# Editing a minibinder against a SnoaL-like domain-containing protein

The target, a SnoaL-like domain-containing protein: MSKSSAAAIVQEYHQAWTGGDVDRAMAYVAADVVCRAPGQDLSGIEAYRAFLAGFAPMLTGIGDIAAFAEGERVALFYYPRTAVTSTAPAAECFTVRDGQIVENVLIFDRLSYAPPAAGEQE

The starting minibinder, 93 residues long: SLYEKFMKNLALDILEKEVEEQKKEHPDKAEAYEEAIELVKEAKKAVKEGDKKKAKKRLYELARAVHDIADMEQFFFAIYVYFFVLEFMKKLQ

The two are predicted to dock like this:
Amino acid sequence: MSKSSAAAIVQEYHQAWTGGDVDRAMAYVAADVVCRAPGQDLSGIEAYRAFLAGFAPMLTGIGDIAAFAEGERVALFYYPRTAVTSTAPAAECFTVRDGQIVENVLIFDRLSYAPPAAGEQE
Amino acid sequence: SLYEKFMKNLALDILEKEVEEQKKEHPDKAEAYEEAIELVKEAKKAVKEGDKKKAKKRLYELARAVHDIADMEQFFFAIYVYFFVLEFMKKLQ
Repeated sequence: MSKSSAAAIVQEYHQAWTGGDVDRAMAYVAADVVCRAPGQDLSGIEAYRAFLAGFAPMLTGIGDIAAFAEGERVALFYYPRTAVTSTAPAAECFTVRDGQIVENVLIFDRLSYAPPAAGEQE
Repeated sequence: SLYEKFMKNLALDILEKEVEEQKKEHPDKAEAYEEAIELVKEAKKAVKEGDKKKAKKRLYELARAVHDIADMEQFFFAIYVYFFVLEFMKKLQ
């Protein structure tokens, strides 16, 4: 099998929190996890949980998900569907060790979740 | 109706309170949040006056202002405000 147990762990994690079950998702997350988010690291289980718990209620679906795995690394590419946008792609690159996510490099454009600039509204 | 105007202003009173709480929790950003609070107040006035275009403009400006203030810890509050504004806009139609 070309995919590792890392892929299975990330799949279960992502399905859990995107389905609204943040508690189940956090069972896959290491206590010393770091999420490398745009312009700011979110370090530790409390900051990581707060991020998931804040975003999960905004989701109405997931579009065009693709997954790639190599060893302990797993990358997901998808379109979060939300009331404010469904056309903003996101990517997450996870590192899994000892059955737990220890790192998540999170890529997305924050401005895609903001109102258009004043000139663009007109 | 008067009931509909009351409910819309109550919703904006709730939003104003939530922005005030962010101001209290982030004193280093208090001046920027005060400007956002003035946008809510102007939107509330516009709703009372029946000026839908002005109300919409101030609410979009509010959502942008909060997004510009927010860092990653506050990012979801910024998304929440924008979502609130979009849902509120539907009720102004």

The target's site includes helix residues Phe51, Gly54, Phe55, Met58, Arg110 and Tyr113, and strand residues Ala37, Gln40 and Leu42. Its loops contribute Pro38, Ala83, Val84, Phe108 and a proline-rich stretch beginning at Ala114.

All structures and binding effects here are computed; none is measured. Each mutant is made from the best design so far, called the parent, and compared with it. Edits always refer to binder residues.

## Mutant 1

Problem. Phe75, in binder helix 4, rests against target Phe108, Arg110 and Tyr113. Is Phe75Glu predicted to be affinity-enhancing, affinity-reducing or affinity-neutral?

Solution. Affinity-reducing, by prediction. The mutant cannot be placed reliably on the target. Glutamate might pair with the arginine, but that apparently does not repay losing an aromatic ring and putting charge among nonpolar surfaces.

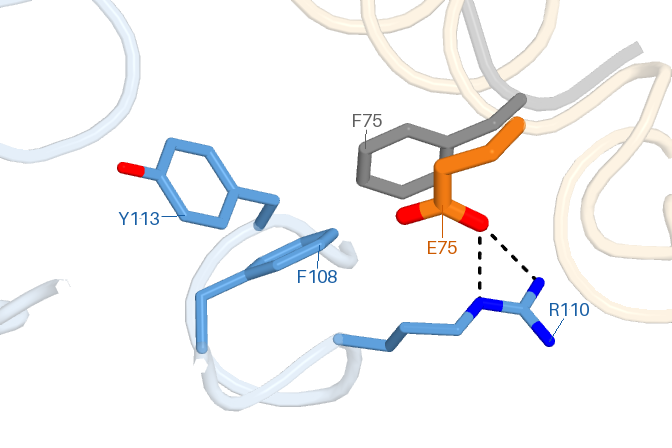
Phe75Glu, with the old side chain gray, the new one orange, and target Phe108, Arg110 and Tyr113 blue. Only one of the repeated predictions is pictured each time, with dashes for its possible hydrogen bonds; the text goes by what most predictions agree on, which may be fewer bonds.

## Mutant 2

Problem. Glu73, in binder helix 4, only grazes target Gln40. How does Glu73Asn compare with the parent?

Solution. It is predicted to match the parent, which stays. Asparagine brushes target Gln40 and Leu42, and the negative charge seems dispensable at this peripheral position.

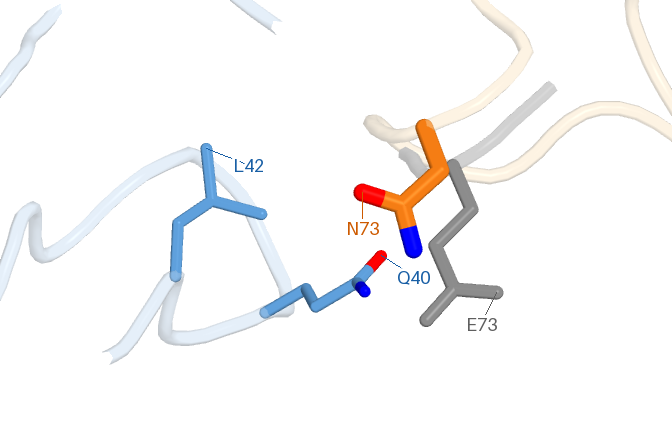
Glu73Asn beside target Gln40 and Leu42.

## Mutant 3

Problem. Say we make Tyr60Met/Glu73Thr. Binder Tyr60, in helix 3, lightly touches target Pro115, while binder Glu73 skims target Gln40. Gain, loss or no real change in predicted binding?

Solution. No real change is predicted, and neither edit is kept. Met60 brushes target Pro115, Pro116 and Gln121, and Thr73 still skims Gln40. Binder Arg64 gains a hydrogen bond to the target's Pro116 backbone, with no evident benefit overall.

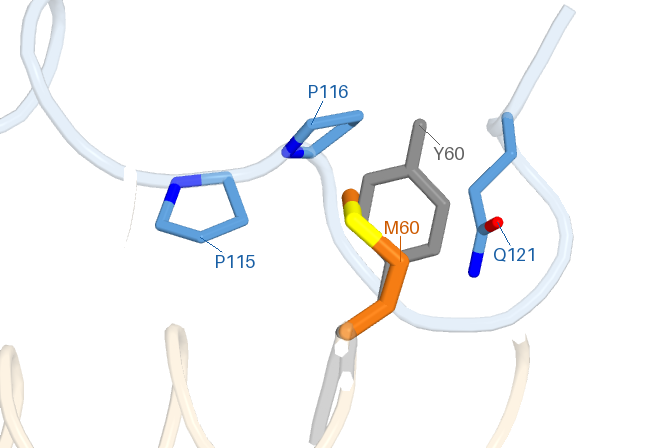
Tyr60Met with target Pro115, Pro116 and Gln121.

## Mutant 4

Problem. Binder Ala63, in helix 3, sits against target Pro115, and binder Phe76, in helix 4, covers target Phe51, Gly54 and Phe55. Does Ala63Lys/Phe76Asp enhance, reduce or preserve predicted affinity?

Solution. It sharply reduces predicted affinity, and no dependable bound arrangement emerges. Burying aspartate against aromatic rings is probably costly, and lysine may crowd the proline, but the two effects cannot be separated.

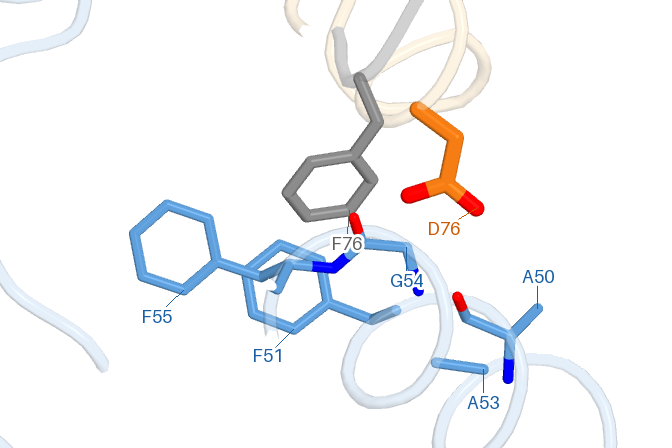
Phe76Asp laid onto the parent's pose, near target Phe51, Gly54 and Phe55.

## Mutant 5

Problem. In binder helix 3, Ala63 meets target Pro115 and His67 meets target Ala114. How does Ala63Trp/His67Ile fare against the parent?

Solution. It is expected to underperform, and its placement on the target is uncertain. Tryptophan may be too bulky for alanine's space, or branched isoleucine may replace a flat ring poorly. Neither edit is tested alone.

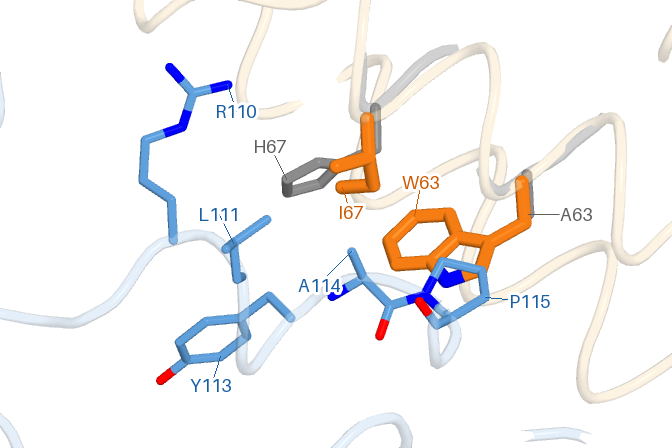
Ala63Trp/His67Ile laid onto the parent's pose, with target Arg110, Tyr113, Ala114 and Pro115.

## Mutant 6

Problem. Met72, in binder helix 4, nestles among target Ala37, Gln40, Phe51, Phe108 and Arg110, and its backbone hydrogen-bonds to Gln40. Say we introduce Met72Tyr: gain, loss or no real change?

Solution. A predicted loss, with no trustworthy model of the complex. Flexible methionine can probably bend into a pocket that cannot accommodate tyrosine's rigid ring and polar tip.

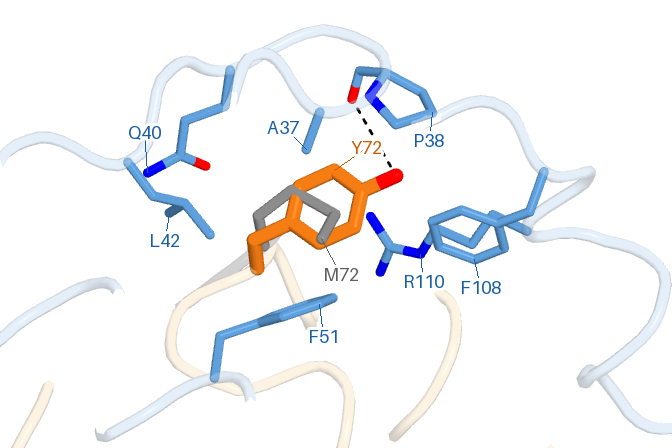
Met72Tyr among target Ala37, Gln40, Phe51, Phe108 and Arg110.

## Mutant 7

Problem. Binder Arg64, in helix 3, hydrogen-bonds to the backbone of target Pro115, and binder Phe76 lies on target Phe51, Gly54 and Phe55. Is Arg64Tyr/Phe76Met modelled as affinity-enhancing, affinity-reducing or affinity-neutral?

Solution. Affinity-neutral in the model, so the parent stays. Tyr64 trades the hydrogen bond for packing against Pro115, and Met76 covers the same residues as phenylalanine. Each seems an adequate substitute, although opposing effects could be cancelling.

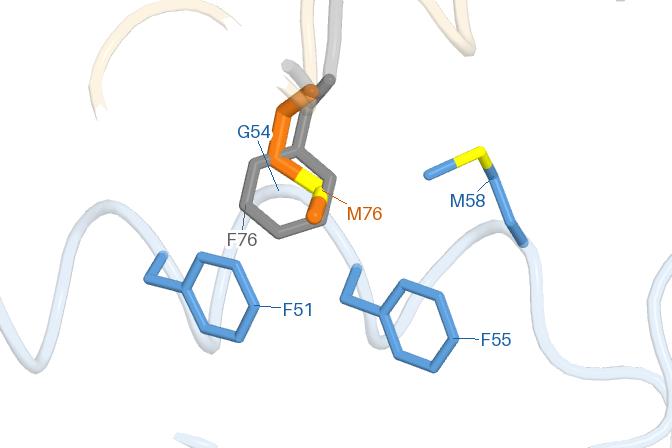
Phe76Met with target Phe51, Gly54, Phe55 and Met58.

## Mutant 8

Problem. The backbone of Ala70, in the loop between binder helices 3 and 4, hydrogen-bonds to target Arg110. Binder Phe83, in helix 4, contacts target Ala83. How does Ala70Leu/Phe83Val compare with the parent?

Solution. It is predicted to fall short, and its binding position is unresolved. Leucine might disturb the loop, or valine might be too short to reach the target. Either or both could be responsible.

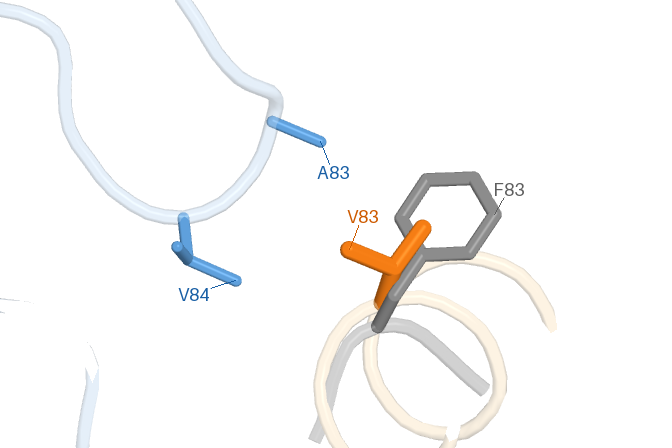
Phe83Val near target Ala83 and Val84.

## Mutant 9

Problem. Binder Tyr60 makes only glancing contact with target Pro115. Say we enlarge it with Tyr60Trp: gain, loss or no real change?

Solution. No real change in computed binding, and the edit is dropped. Tryptophan settles against target Pro115 and Gln121, while binder Arg64 picks up target Ala117 and Ala118. These residues lie near the target's chain end, where mobility may make extra contact worth little.

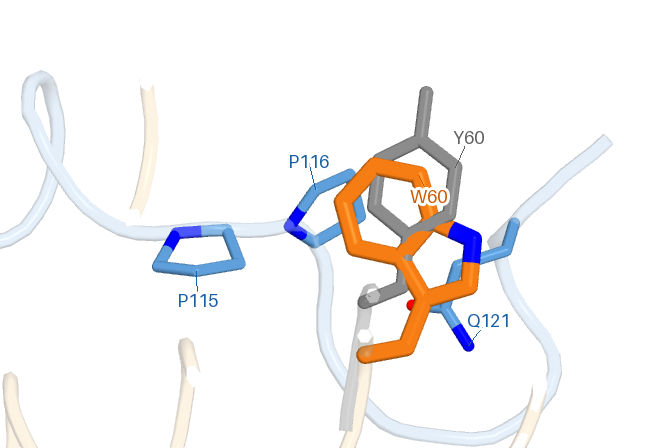
Tyr60Trp with target Pro115, Pro116 and Gln121.

## Mutant 10

Problem. Phe76 lies about a turn into binder helix 4, against target Phe51, Gly54 and Phe55. Is Phe76Pro predicted to be affinity-enhancing, affinity-reducing or affinity-neutral?

Solution. Strongly affinity-enhancing, by prediction, and this mutant becomes the parent. Proline contacts target Phe51 and Gly54, and binder Asp71 now rests against target Gln40. Proline often disrupts helices but is better tolerated near their beginnings. Its compact ring and restricted backbone may help this helix and the preceding loop sit more snugly.

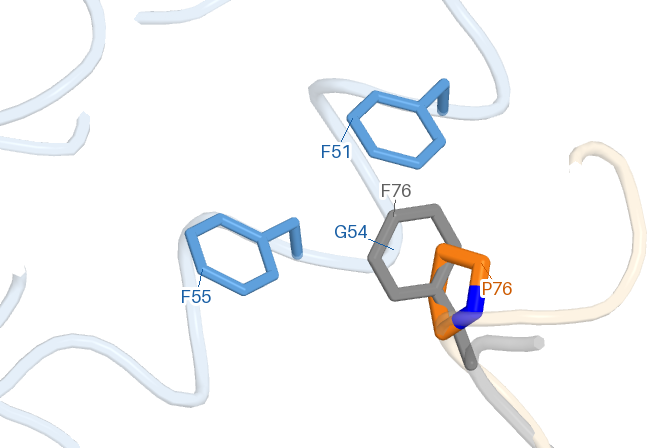
Phe76Pro against target Phe51, Gly54 and Phe55.

## Mutant 11

Problem. Asp71, in the binder loop, leans on target Gln40. How does Asp71Thr compare with the new parent?

Solution. It is expected to match the parent and is not kept. Threonine only grazes target Gln40 and Arg110, which suggests that aspartate's contact is not the main source of the preceding gain.

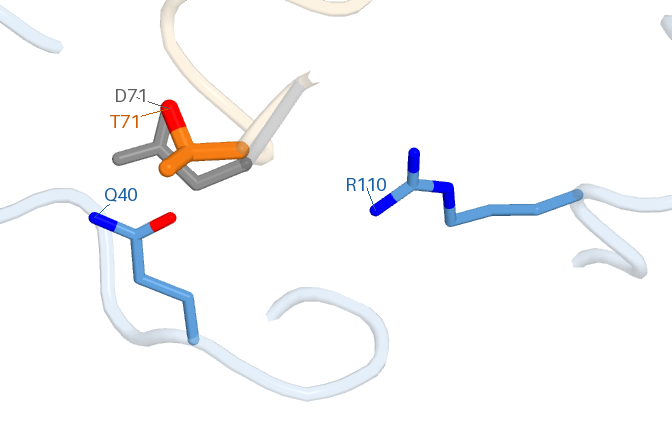
Asp71Thr beside target Gln40 and Arg110.

## Mutant 12

Problem. Say we make His67Trp/Ile79Val. In this parent, binder His67 contacts target Arg110 and Ala114 and hydrogen-bonds with Arg110. Binder Ile79, in helix 4, meets target Phe55, Met58 and Tyr113. Gain, loss or no real change?

Solution. A predicted gain, and both edits carry forward. Trp67 gives up the hydrogen bonding but spreads over target Arg110, Ala114 and Pro115, while Val79 meets target Met58, Val84 and Tyr113. Binder Tyr60 and Tyr82 gain contact with target Pro116, though Tyr82 leaves target Tyr113. The broader ring and smaller valine may improve the fit together, but neither can be credited alone.

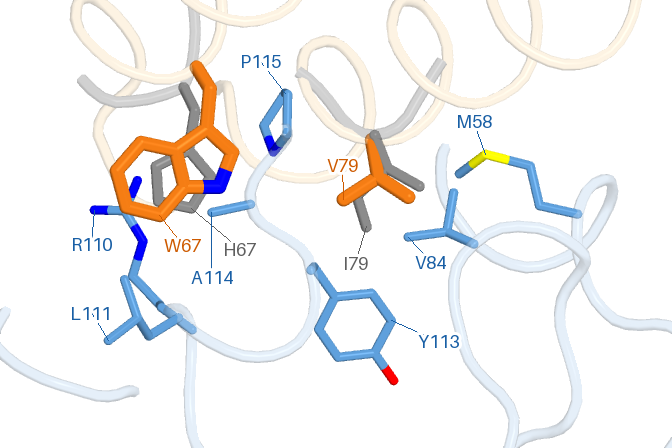
His67Trp/Ile79Val with target Met58, Val84, Arg110, Tyr113, Ala114 and Pro115.

## Mutant 13

Problem. In binder helix 4, Glu73 now rests on target Leu42, and Tyr80 on target Met58. Does Glu73Ser/Tyr80Ile enhance, reduce or preserve predicted affinity?

Solution. Predicted affinity is about the same, so the parent stays. Ser73 skims target Gln40 and Leu42, and Ile80 retains the Met58 contact. Binder Tyr3 and Arg64 gain packing against target Pro57 and Pro115 respectively, while binder Val79 loses target Val84. These shifts seem to balance or matter little.

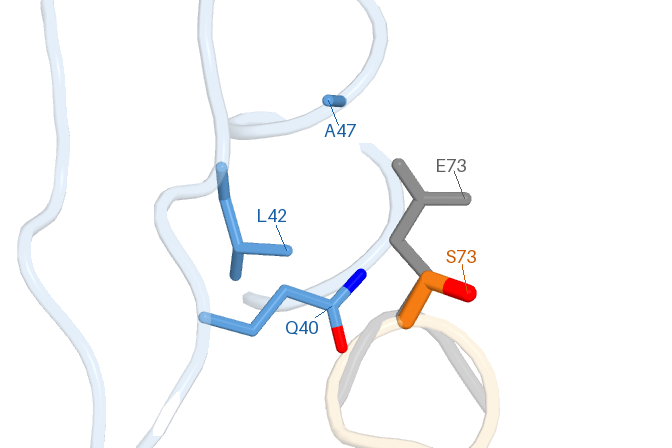
Glu73Ser near target Gln40, Leu42 and Ala47.

## Mutant 14

Problem. Binder Ala63 sits against target Pro115, while binder Glu87, in helix 4, scarcely reaches target Ala83. How does Ala63Gly/Glu87Ala fare against the parent?

Solution. It is predicted to do far worse, with no reliable bound structure. Glycine removes the methyl group facing the proline and tends to destabilise helices. That makes it the likelier cause, although losing the glutamate may contribute.

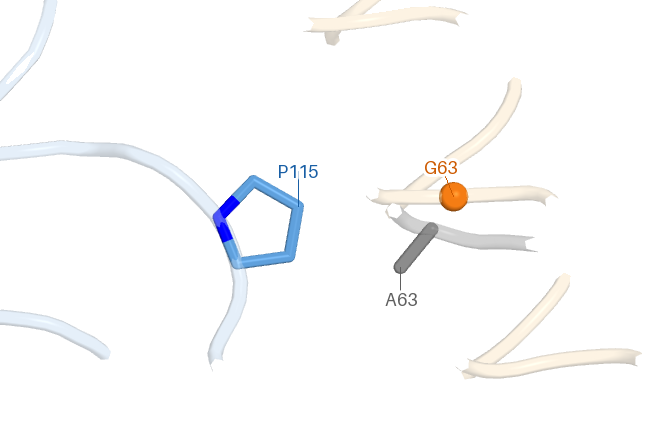
Ala63Gly beside target Pro115.

## Mutant 15

Problem. Leu86, in binder helix 4, now only brushes target Ala83 and Val84. Say we introduce Leu86Met: gain, loss or no real change?

Solution. No real change is predicted, and leucine stays. Methionine makes fuller contact with target Val84, but either nonpolar side chain seems to serve at this edge of the interface.

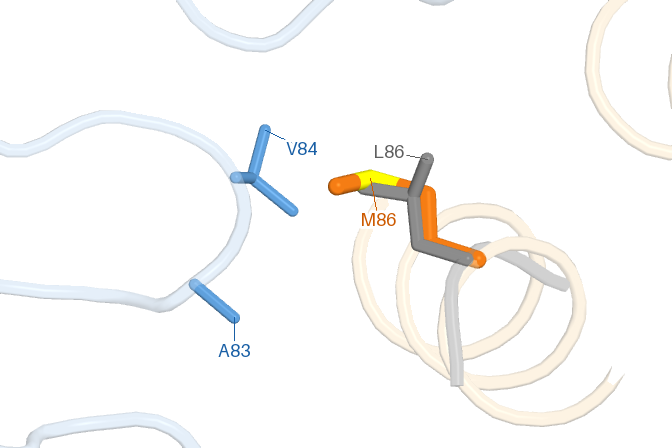
Leu86Met with target Ala83 and Val84.

## Mutant 16

Problem. In the current parent, binder Pro76 contacts target Phe51, Gly54 and Phe55. Is Pro76Leu modelled as affinity-enhancing, affinity-reducing or affinity-neutral?

Solution. Strongly affinity-reducing in the model. Leucine touches the same residues, but binder Asp71 loses target Gln40, and binder Met72 loses its contact with target Pro38 and its backbone hydrogen bond to Gln40. This supports the inference that proline helps position its neighbours in a way that larger nonpolar residues do not.

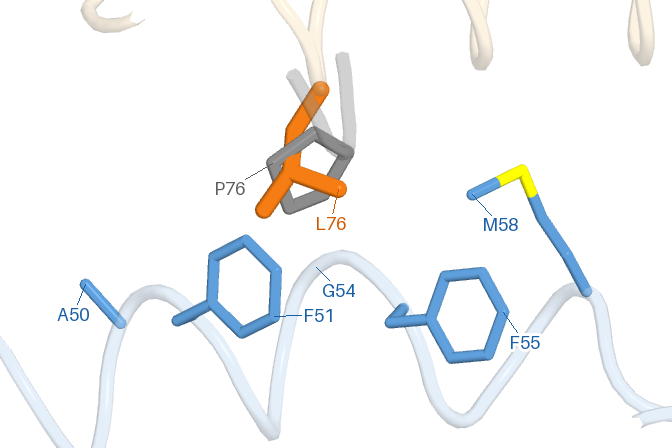
Pro76Leu with target Ala50, Phe51, Gly54, Phe55 and Met58.

## Mutant 17

Problem. Binder Phe83 rests against target Ala83. How does Phe83Ile compare with the parent?

Solution. It is predicted to outperform the parent and replaces it. Isoleucine reaches target Met58, Ala83 and Val84, although binder Val79 loses Val84. Its branched shape probably fits this nonpolar patch better than a flat ring. The valine in mutant 8 is also branched, but it is shorter and comes with Ala70Leu in an earlier parent.

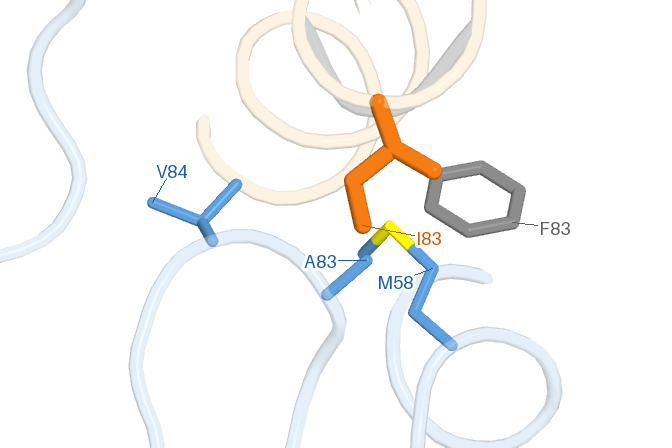
Phe83Ile among target Met58, Ala83 and Val84.

## Mutant 18

Problem. Leu62, in binder helix 3, has no consistent contact with the target. Say we make Leu62Ala: gain, loss or no real change?

Solution. No real change in predicted binding, and the edit is not kept. Alanine makes no lasting contact either, and the modelled fold apparently tolerates the smaller side chain.

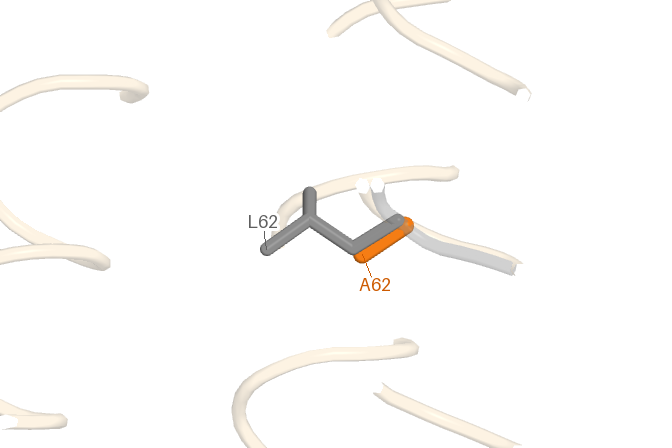
Leu62Ala, with no target residue near enough to draw.

## The resulting design

The best design is mutant 17, which carries His67Trp/Phe76Pro/Ile79Val/Phe83Ile. It is predicted to bind far better than the starting design, with a confidently modelled interface.

Its sequence: SLYEKFMKNLALDILEKEVEEQKKEHPDKAEAYEEAIELVKEAKKAVKEGDKKKAKKRLYELARAVWDIADMEQFPFAVYVYIFVLEFMKKLQ

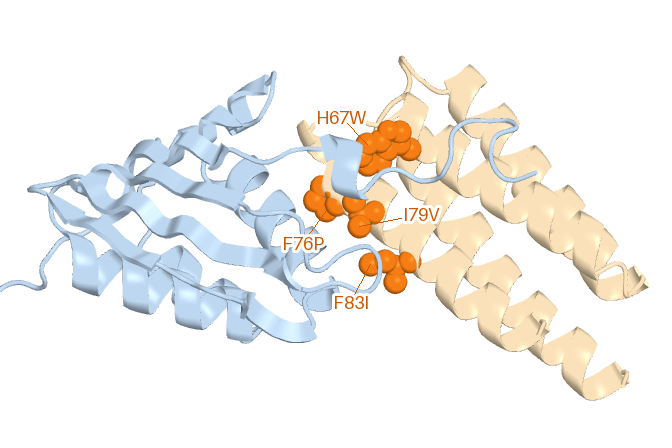
The whole final complex, with the target pale blue, the binder pale orange and side chains that differ from the start as orange spheres.

## What this target wants from a binder

The predictions favor a closely fitted nonpolar face on binder helix 4. Flexible Met72 fills the pocket by target Ala37, Phe51 and Phe108, and aromatic Phe75 lies against target Phe108, Arg110 and Tyr113. Opposite target Gly54, compact Pro76 gives the largest predicted gain. Further along the binder, branched Val79 and Ile83 meet target Met58, while Tyr82 spans target Val84 and Pro115.

On binder helix 3, they favor small Ala63 and broad Trp67 against target Pro115, though Trp67 is tested only alongside Val79. The best model also retains backbone hydrogen bonds from binder Ala70 to target Arg110 and from binder Met72 to target Gln40.

The predictions argue against tyrosine at binder position 72, glutamate at 75 and leucine in place of Pro76. Paired edits also cast doubt on aspartate at 76 and on glycine or large residues at 63. The substitutions tried at binder positions 60, 62, 64, 71, 73, 80 and 86 change little, so predicted binding seems to depend more on fit at the centre than on added contact at the rim.